Minibinder design against a DUF2764 domain-containing protein

The target was a DUF2764 domain-containing protein from Paraglaciecola sp. MB-3u-78.

Target sequence: MKGIDEYVSLMSSLPSTERLFLAKLTPISRLRLEQRLKQLNEQDLRTLRQVESVLNWSMQNLAFSDQQLIKHAKMVFVGLQSETLKTLVRDKMELRTCVAALRHRAQGENAPDNLNWGFGRWVSHINRNWNETHFALETVFPWLPQAKGFMDNKDAEGMERFILDHAFKQLQRSVNQHYFDLEAVIIYVLKWSIVDRTTGYNIEAAKIRFTELVEQGLGDFEVA

Starting binder sequence: SKEIIIRFLKHAIKLAFRNIEKLEKARKESSDYYERNEIERSEDEYYFAIGYIENQIEEVKKQ

The predicted pose of the binder on its target:
Amino acid sequence: MKGIDEYVSLMSSLPSTERLFLAKLTPISRLRLEQRLKQLNEQDLRTLRQVESVLNWSMQNLAFSDQQLIKHAKMVFVGLQSETLKTLVRDKMELRTCVAALRHRAQGENAPDNLNWGFGRWVSHINRNWNETHFALETVFPWLPQAKGFMDNKDAEGMERFILDHAFKQLQRSVNQHYFDLEAVIIYVLKWSIVDRTTGYNIEAAKIRFTELVEQGLGDFEVA
Amino acid sequence: SKEIIIRFLKHAIKLAFRNIEKLEKARKESSDYYERNEIERSEDEYYFAIGYIENQIEEVKKQ
Repeated sequence: MKGIDEYVSLMSSLPSTERLFLAKLTPISRLRLEQRLKQLNEQDLRTLRQVESVLNWSMQNLAFSDQQLIKHAKMVFVGLQSETLKTLVRDKMELRTCVAALRHRAQGENAPDNLNWGFGRWVSHINRNWNETHFALETVFPWLPQAKGFMDNKDAEGMERFILDHAFKQLQRSVNQHYFDLEAVIIYVLKWSIVDRTTGYNIEAAKIRFTELVEQGLGDFEVA
Repeated sequence: SKEIIIRFLKHAIKLAFRNIEKLEKARKESSDYYERNEIERSEDEYYFAIGYIENQIEEVKKQ
């Protein structure tokens, strides 16, 4: 029972997030979500807050420089016991490292000569492959060519939506292993944060597509 | 009139589903990672537009 089903009541009290791009709204307010999270014991709540401090897409931590965030993420990563949560932290921070490298190079800067600028398994490799279009990592990170495309086109909104979509799909895959445990609760909170972050963008995109549909519909009626 | 507006909005929803079907077919036929992701993004945006239109229909009905 413990570990696998510890949070059945908590998880059963939470609305579904399956339709992020279809529903466009957080399924529950942050205030109500926090009330449900009071069911977590003290250690599990601490774990949630540590993971959120690295992965929460709605939270802004403007007190952290890039260097401070990397140090913090390393501390959180080492302290996690869950392989699922470790994977989520590593993958996000490695994505952040790749995007930072793309930005650094696009600004005309030389390859870094140290390992402190990034997180994870590929920092040294990026330094050595600085002049390759995708740092010779496109087979490891299939998303990297698309991320570079958004950066080259100066499409900040496209990049943000791409990153959020990638993160959400990763969280969806992680759910297959976790139904009623701490990881399930944390994954839910992270999905909630992505939905919260994308609400404004989703409304804007909907209006654009609505305009197209109106124009298309008017063309159909005018032919009659 | 309200009835004409609602009928047009429902027609727009039908067109959105038609566009989604075309995009799903194109996505399944694409082997390029970039192209597949862009198509999927467009599909999602039409689903979001359907929700937006449904809200507009409800707003019109409340008049």

All structures and effects on binding described here came from computational prediction, not laboratory measurement.

The first trial made the binder mutations L9F, N37D, D44S and F48H in the starting design, which served as the reference. On the target, Leu9 had touched Phe210, Asn37 had hydrogen-bonded to Gln146, Asp44 had lain near the like-charged Asp165, and Phe48 had contacted Lys24, Asn202 and Ala206. The changes decreased predicted affinity. No reliable pose emerged, so the cause was unclear.

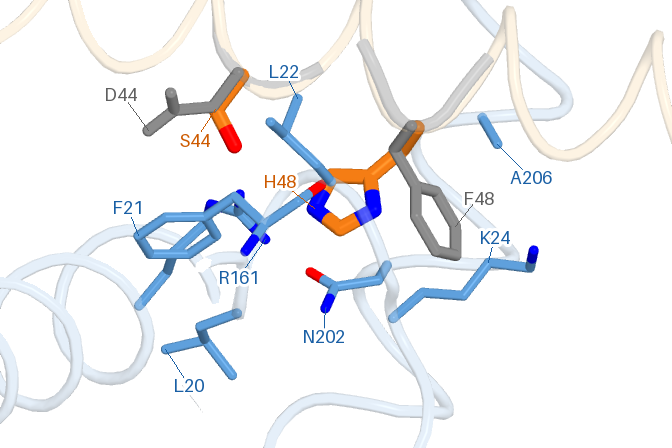
F48H and D44S overlaid on the reference pose near target Phe21, Arg161 and Asn202, with old side chains gray, new ones orange and target residues blue. Only one of the repeated predictions is pictured each time, with dashes for its possible hydrogen bonds; the text follows the consensus of the predictions, so the two can differ.

Trial 2 combined F8I, L9I, E40T and E45Q. Phe8 had rested against target Val214, Gly217, Leu218 and Phe221, and Leu9 against Phe210, while Glu40 and Glu45 had formed salt bridges with target Lys169 and Arg209. Following these mutations, the modelled complex was much less stable. Its arrangement was uncertain, but losing an aromatic ring and both charges may have contributed.

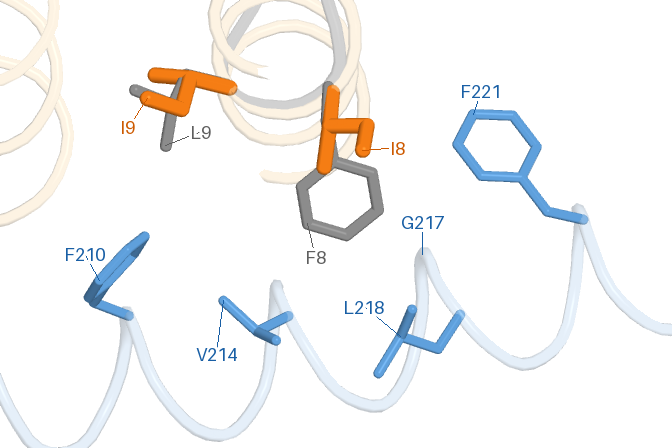
F8I and L9I overlaid on the reference pose near target Phe210, Val214 and Phe221.

Trial 3 paired E38D with Y46D. Glu38 had grazed target Gln146 and Phe150, whereas Tyr46 had hydrogen-bonded to target Arg209 and Glu212 and leaned on Leu213. Predicted binding went down. The variant could not be placed with confidence, leaving the result unexplained.

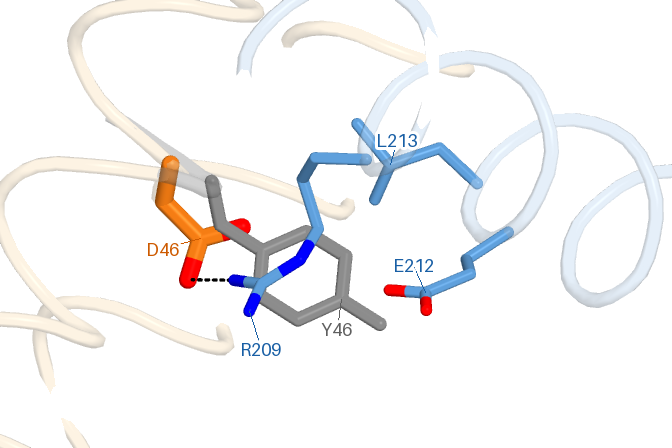
Y46D beside target Arg209, Glu212 and Leu213.

Trial 4 introduced Y34I, S42A and G51A. Tyr34 had lain against target Gln146, Ser42 had hydrogen-bonded to target Arg209, and Gly51 had no consistent partner. In simulations, the variant bound about as favorably as the reference, which was retained. The new residues only brushed target Gln146, Arg209 and Lys24, respectively, and binder Phe48 reached target Phe21. The lost contacts were probably minor or compensated.

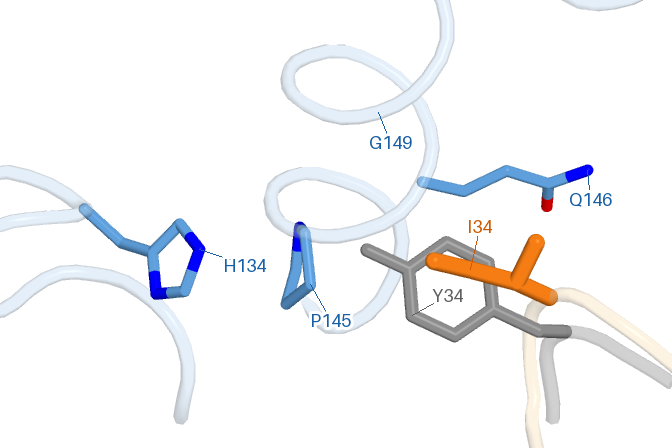
Y34I beside target Pro145 and Gln146.

Trial 5 made A12L, F17Y, N37Y and S42A. Ala12 had skimmed target Leu213, Phe17 had no regular target contact, and Asn37 and Ser42 had hydrogen-bonded to target Gln146 and Arg209. The changes increased predicted affinity, and this variant became the reference. Leu12 packed against target Phe210, Leu213 and Val214, while Tyr37 met target Gln146 and Phe162 and hydrogen-bonded to Asp165. Tyr17 and Ala42 made little or no contact, but binder Tyr33 and Phe48 gained target Phe162 and Phe21. Larger side chains covering hydrophobic surface likely helped, although no mutation was isolated.

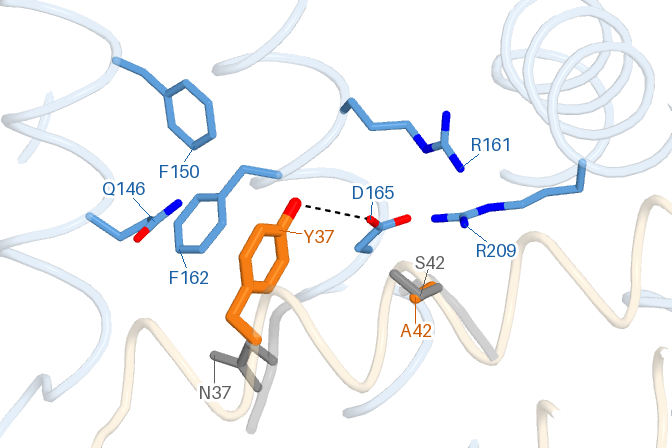
N37Y and S42A near target Gln146, Phe162, Asp165 and Arg209.

Trial 6 combined F8L, L15N, E40K and F48N. On the target, Phe8 had covered the patch from Val214 to Phe221, Leu15 had touched Gln216, Glu40 had paired with Lys169, and Phe48 had met Phe21, Asn202 and Ala206. The resulting complex was predicted to be far less stable and had no dependable pose. Reduced hydrophobic bulk and a lysine facing another lysine were plausible causes.

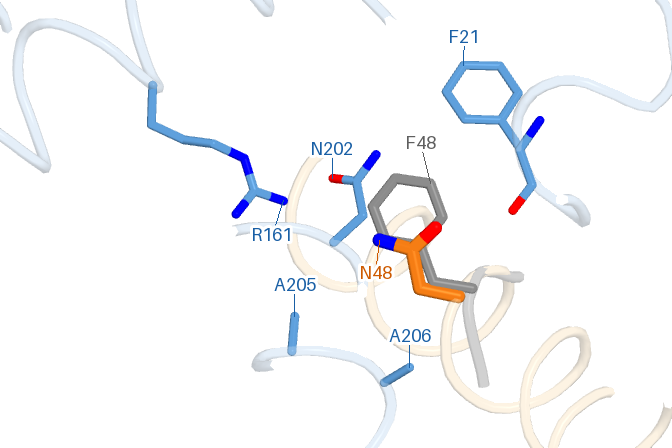
F48N overlaid on the reference pose near target Phe21, Asn202 and Ala206.

Trial 7 introduced Y34V, E45D and Y46D. Tyr34 had contacted target Gln146, Glu45 had touched target Ala205 and paired with Arg209, and Tyr46 had engaged target Arg209, Glu212 and Leu213. Computed binding went up, making this the new reference. Val34 still touched target Gln146, while Asp45 formed a salt bridge with target Arg161 and Asp46 took over Arg209. Binder Tyr37 and Arg41 gained target Phe150 and Arg161, though Asn19 lost its hydrogen bond to target Gln216 and Glu40 neared the like-charged target Asp165. Pairing both arginines with acids may have helped. Y46D had also appeared in trial 3, so its value probably depended on the accompanying residues.

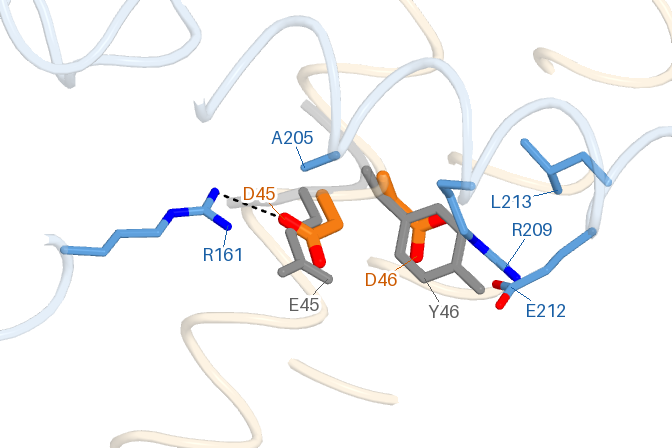
E45D and Y46D beside target Arg161 and Arg209.

Trial 8 made R7K, F8I, Y33F and F48N. On the target, Arg7 had brushed the C-terminal tail, Phe8 had covered its hydrophobic patch, Tyr33 had touched Pro142 and Trp143, and Phe48 had met Asn202 and Ala206. In simulations, the variant bound much less favorably than the reference. Lys7 and Ile8 had no lasting target contact. Phe33 lay against target Trp143 and Phe162, and Asn48 touched target Leu22 and Ala206 and hydrogen-bonded to the Phe21 backbone. Binder Arg41 left target Arg161 and approached the like-charged Lys169. The vacated Phe8 patch seemed the likeliest cause.

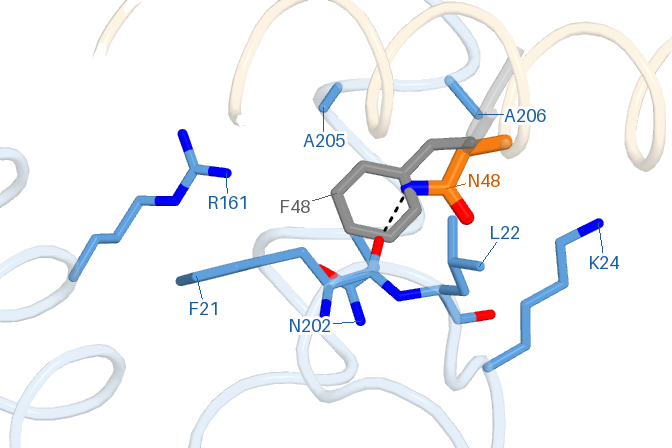
F48N beside target Phe21, Leu22 and Ala206.

Trial 9 combined F8N, L15H, N19W and Y47T. Phe8 had occupied its usual patch, Leu15 had rested on target Gln216, Asn19 had grazed target Arg209, and Tyr47 had skimmed target Arg19 and Leu22. The changes sharply decreased predicted affinity. No convincing pose was found, though a small polar asparagine would be expected to suit the Phe8 patch poorly.

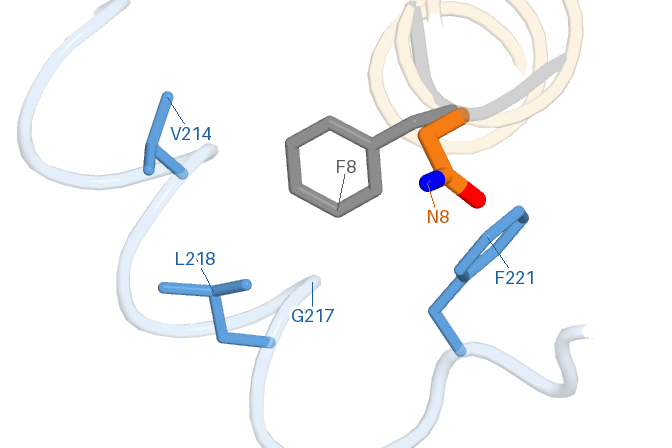
F8N overlaid on the reference pose near target Val214, Gly217, Leu218 and Phe221.

Trial 10 introduced I39L, F48L and G51A. Phe48 had contacted target Asn202 and Ala206, while Ile39 and Gly51 had no consistent partners. Afterwards the modelled complex was about equally stable, and the reference stayed. Leu48 kept those contacts and added target Leu22, and binder Asp45 settled against target Arg209. Leu39 remained off the interface, and Ala51 brushed target Lys24. Position 48 apparently did not require an aromatic ring.

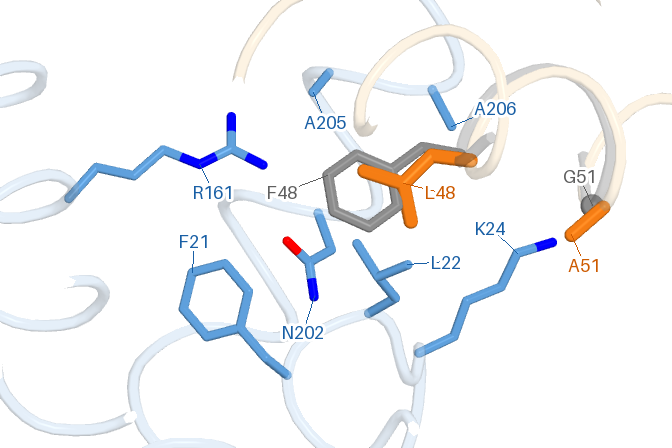
F48L and G51A near target Leu22, Lys24, Asn202 and Ala206.

Trial 11 made L9A, H11L, A49I and Y52Q. On the target, Leu9 had touched Phe210, His11 had hydrogen-bonded to Asp220 and lain on Phe221, Ala49 had sat against Arg209, and Tyr52 had spanned Ala206, Lys207 and Phe210. Predicted binding went down steeply. The pose was unresolved, so uncovering Phe210, losing the hydrogen bond and crowding Arg209 all remained possible explanations.

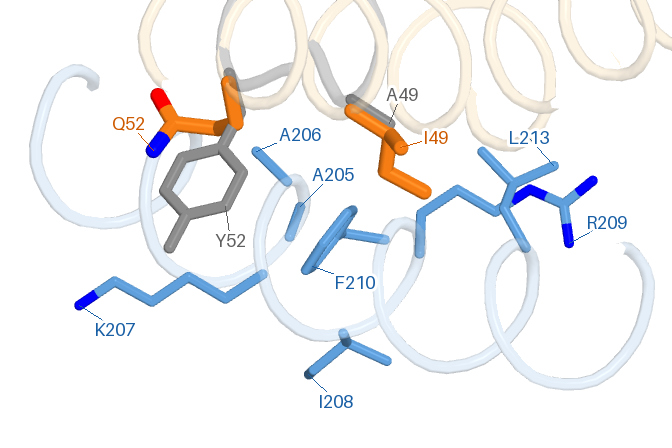
A49I and Y52Q overlaid on the reference pose near target Ala206, Arg209 and Phe210.

Trial 12 combined F8I, L12F, A16P and E40K. Phe8, Leu12 and Ala16 had lined the target's hydrophobic stretch from Phe210 to Phe221, and Glu40 had paired with target Lys169 near Asp165. In simulations, the variant bound far less favorably than the reference and lacked a reliable pose. Besides the loss of Phe8 and the charge reversal, proline may have disrupted the binder's first helix.

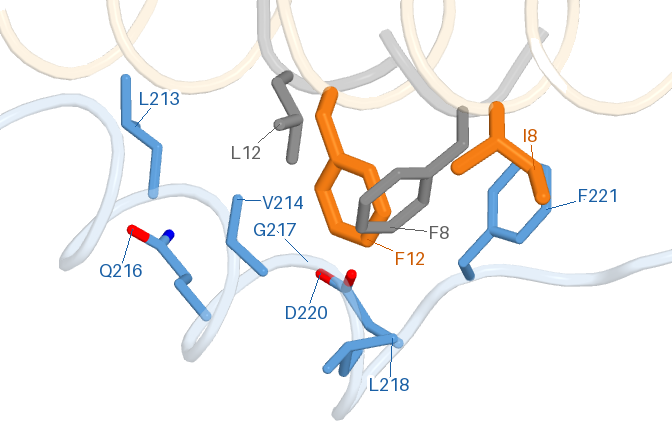
L12F and F8I overlaid on the reference pose near target Leu213, Val214 and Phe221.

Trial 13 paired E38D with N55E. Glu38 had hydrogen-bonded to target Gln146, and Asn55 had no regular target contact. The changes left predicted affinity essentially unaltered and were not kept. Asp38 preserved the hydrogen bond and Glu55 formed a salt bridge with target Lys24, while binder Arg41 lost target Arg161. The new charge pair perhaps added little because water competes for such groups.

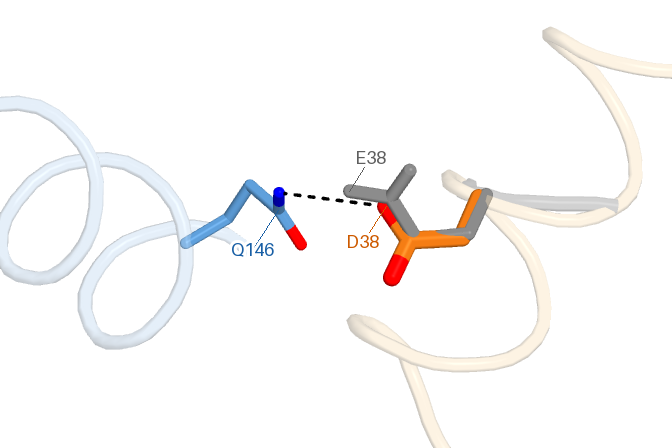
E38D beside target Gln146.

Trial 14 introduced I4L and Q56L. Ile4 had grazed target Phe221 and Val223, and Gln56 had no consistent partner. The computed complex was about as stable as before, so the reference stood. Leu4 packed against target Phe221 and Leu56 against target Phe210, while binder Arg41 again lost target Arg161. The contacts did not explain why the extra packing brought no gain.

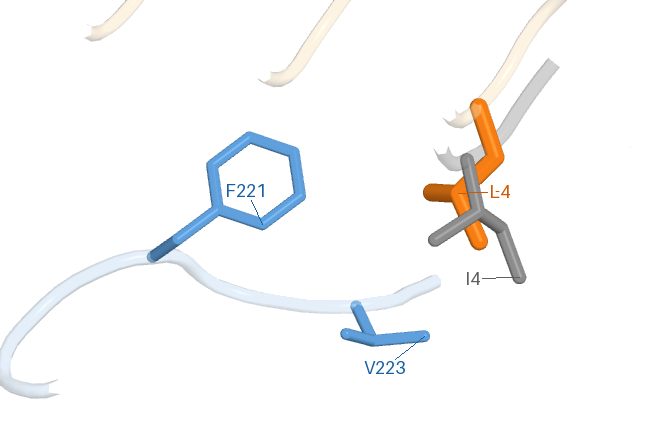
I4L beside target Phe221 and Val223.

Trial 15 paired F48L with Q56L. Phe48 had touched target Asn202 and Ala206, and Gln56 had made no lasting contact. Predicted binding went up, and the variant became the reference. Leu48 added target Phe21 and Leu22 to the old contacts, and Leu56 covered target Phe210. Binder Asp45 gained target Arg209, Arg41 lost target Arg161, and Asp44 no longer sat near the like-charged target Asp165. Each mutation had appeared in a neutral trial, so small packing gains may have added up here.

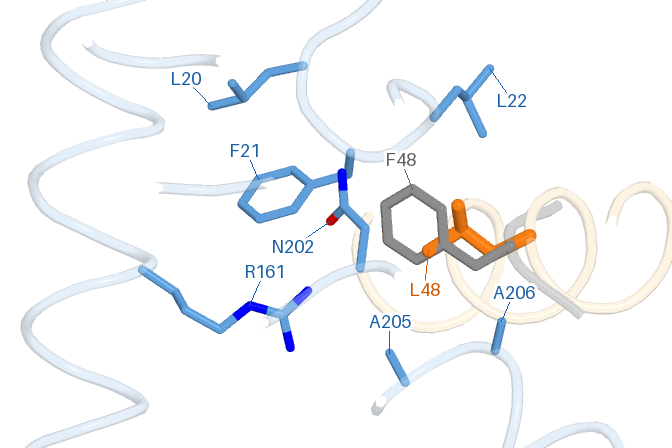
F48L beside target Phe21, Leu22, Asn202 and Ala206.

Trial 16 made Y37W, R41A, Y47F and I53L. On the target, Tyr37 had covered Gln146, Phe150 and Phe162, Arg41 had paired with Asp165, Tyr47 had touched Leu22, and Ile53 had met Phe210. In simulations, the variant bound much less favorably than the reference. Trp37, Phe47 and Leu53 kept their partners, and Trp37 and Tyr33 gained hydrogen bonds to target Asp165 and His166. However, Ala41 could not form the salt bridge, binder Asp44 neared target Asp165, and binder Leu9 and Leu12 lost target Phe210. Poorer charge balance and looser packing probably outweighed the gains.

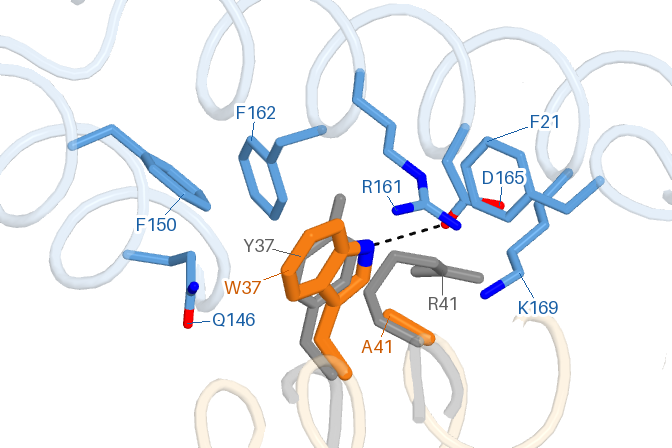
Y37W and R41A near target Phe150, Phe162 and Asp165.

Trial 17 combined Y33L, Y37P and Y52Q. Tyr33 and Tyr37 had together covered target Pro142, Trp143, Gln146, Phe150 and Phe162, and Tyr52 had spanned target Ala206, Lys207 and Phe210. The changes greatly decreased predicted affinity. Leu33 only brushed target Pro142, Pro37 had no steady partner, and Gln52 kept just target Ala206. Binder Val34 and Glu38 also lost target Pro145 and Gln146. Lost aromatic coverage, perhaps with a proline-distorted second helix, was the likely reason.

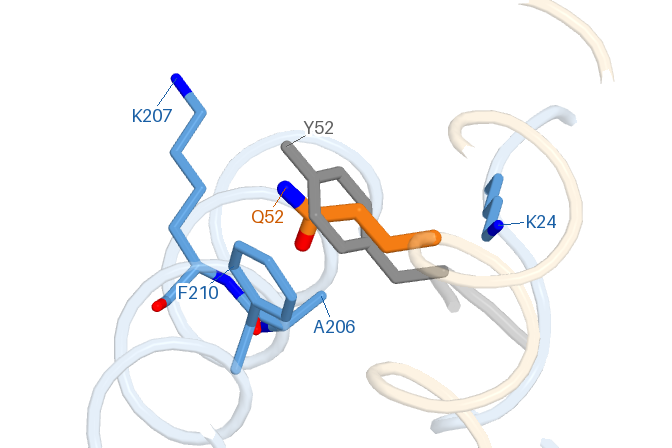
Y52Q beside target Ala206, Lys207 and Phe210.

Trial 18 paired Y33M with Y37F. Tyr33 had contacted target Pro142, Trp143, Gln146 and Phe162, and Tyr37 had lain on target Gln146, Phe150 and Phe162. Following these mutations, the modelled complex was far less stable. Phe37 kept its packing, but Met33 retained only target Pro142, and binder Val34 and Glu38 again lost target Pro145 and Gln146. This pointed toward the missing ring at position 33, although the mutations were not separated.

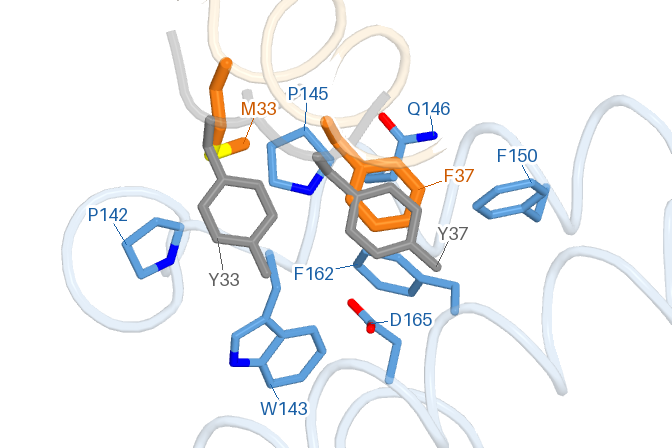
Y37F and Y33M near target Pro142, Trp143, Phe150 and Phe162.

The best design overall came from trial 15 and carried A12L, F17Y, Y34V, N37Y, S42A, E45D, Y46D, F48L and Q56L. It was predicted to bind far better than the starting design, with a confidently modelled interface.

Final binder sequence: SKEIIIRFLKHLIKLAYRNIEKLEKARKESSDYVERYEIERAEDDDYLAIGYIENLIEEVKKQ

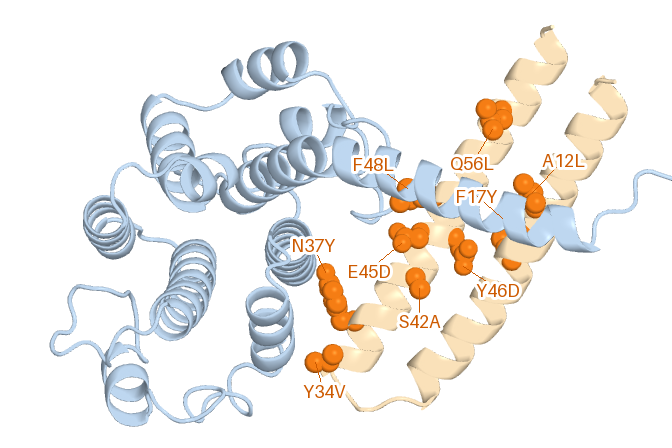
The final complex, with the target pale blue, the binder pale orange and side chains that differ from the start as orange spheres.

The predictions favored broad hydrophobic coverage of the target's C-terminal helix and tail. Binder Phe8 covered target Val214 through Phe221, Leu12 met Leu213 and Val214, and Leu9, Leu12, Tyr52, Ile53 and Leu56 surrounded target Phe210. They also favored tyrosines at binder positions 33 and 37, over target Trp143, Phe150 and Phe162, and leucine at 48, between target Phe21, Leu22 and Ala206. The preferred polar pairings were binder His11 with target Asp220, Glu40 with Lys169, Arg41 with Asp165, and aspartates at 45 and 46 beside target Arg209.

The predictions disfavored variants that replaced Phe8, Tyr33 or Tyr52, put a polar residue at 48, removed the native charge at 40 or 41, or placed proline in a helix. Because every trial combined mutations, these preferences remained inferences about individual positions.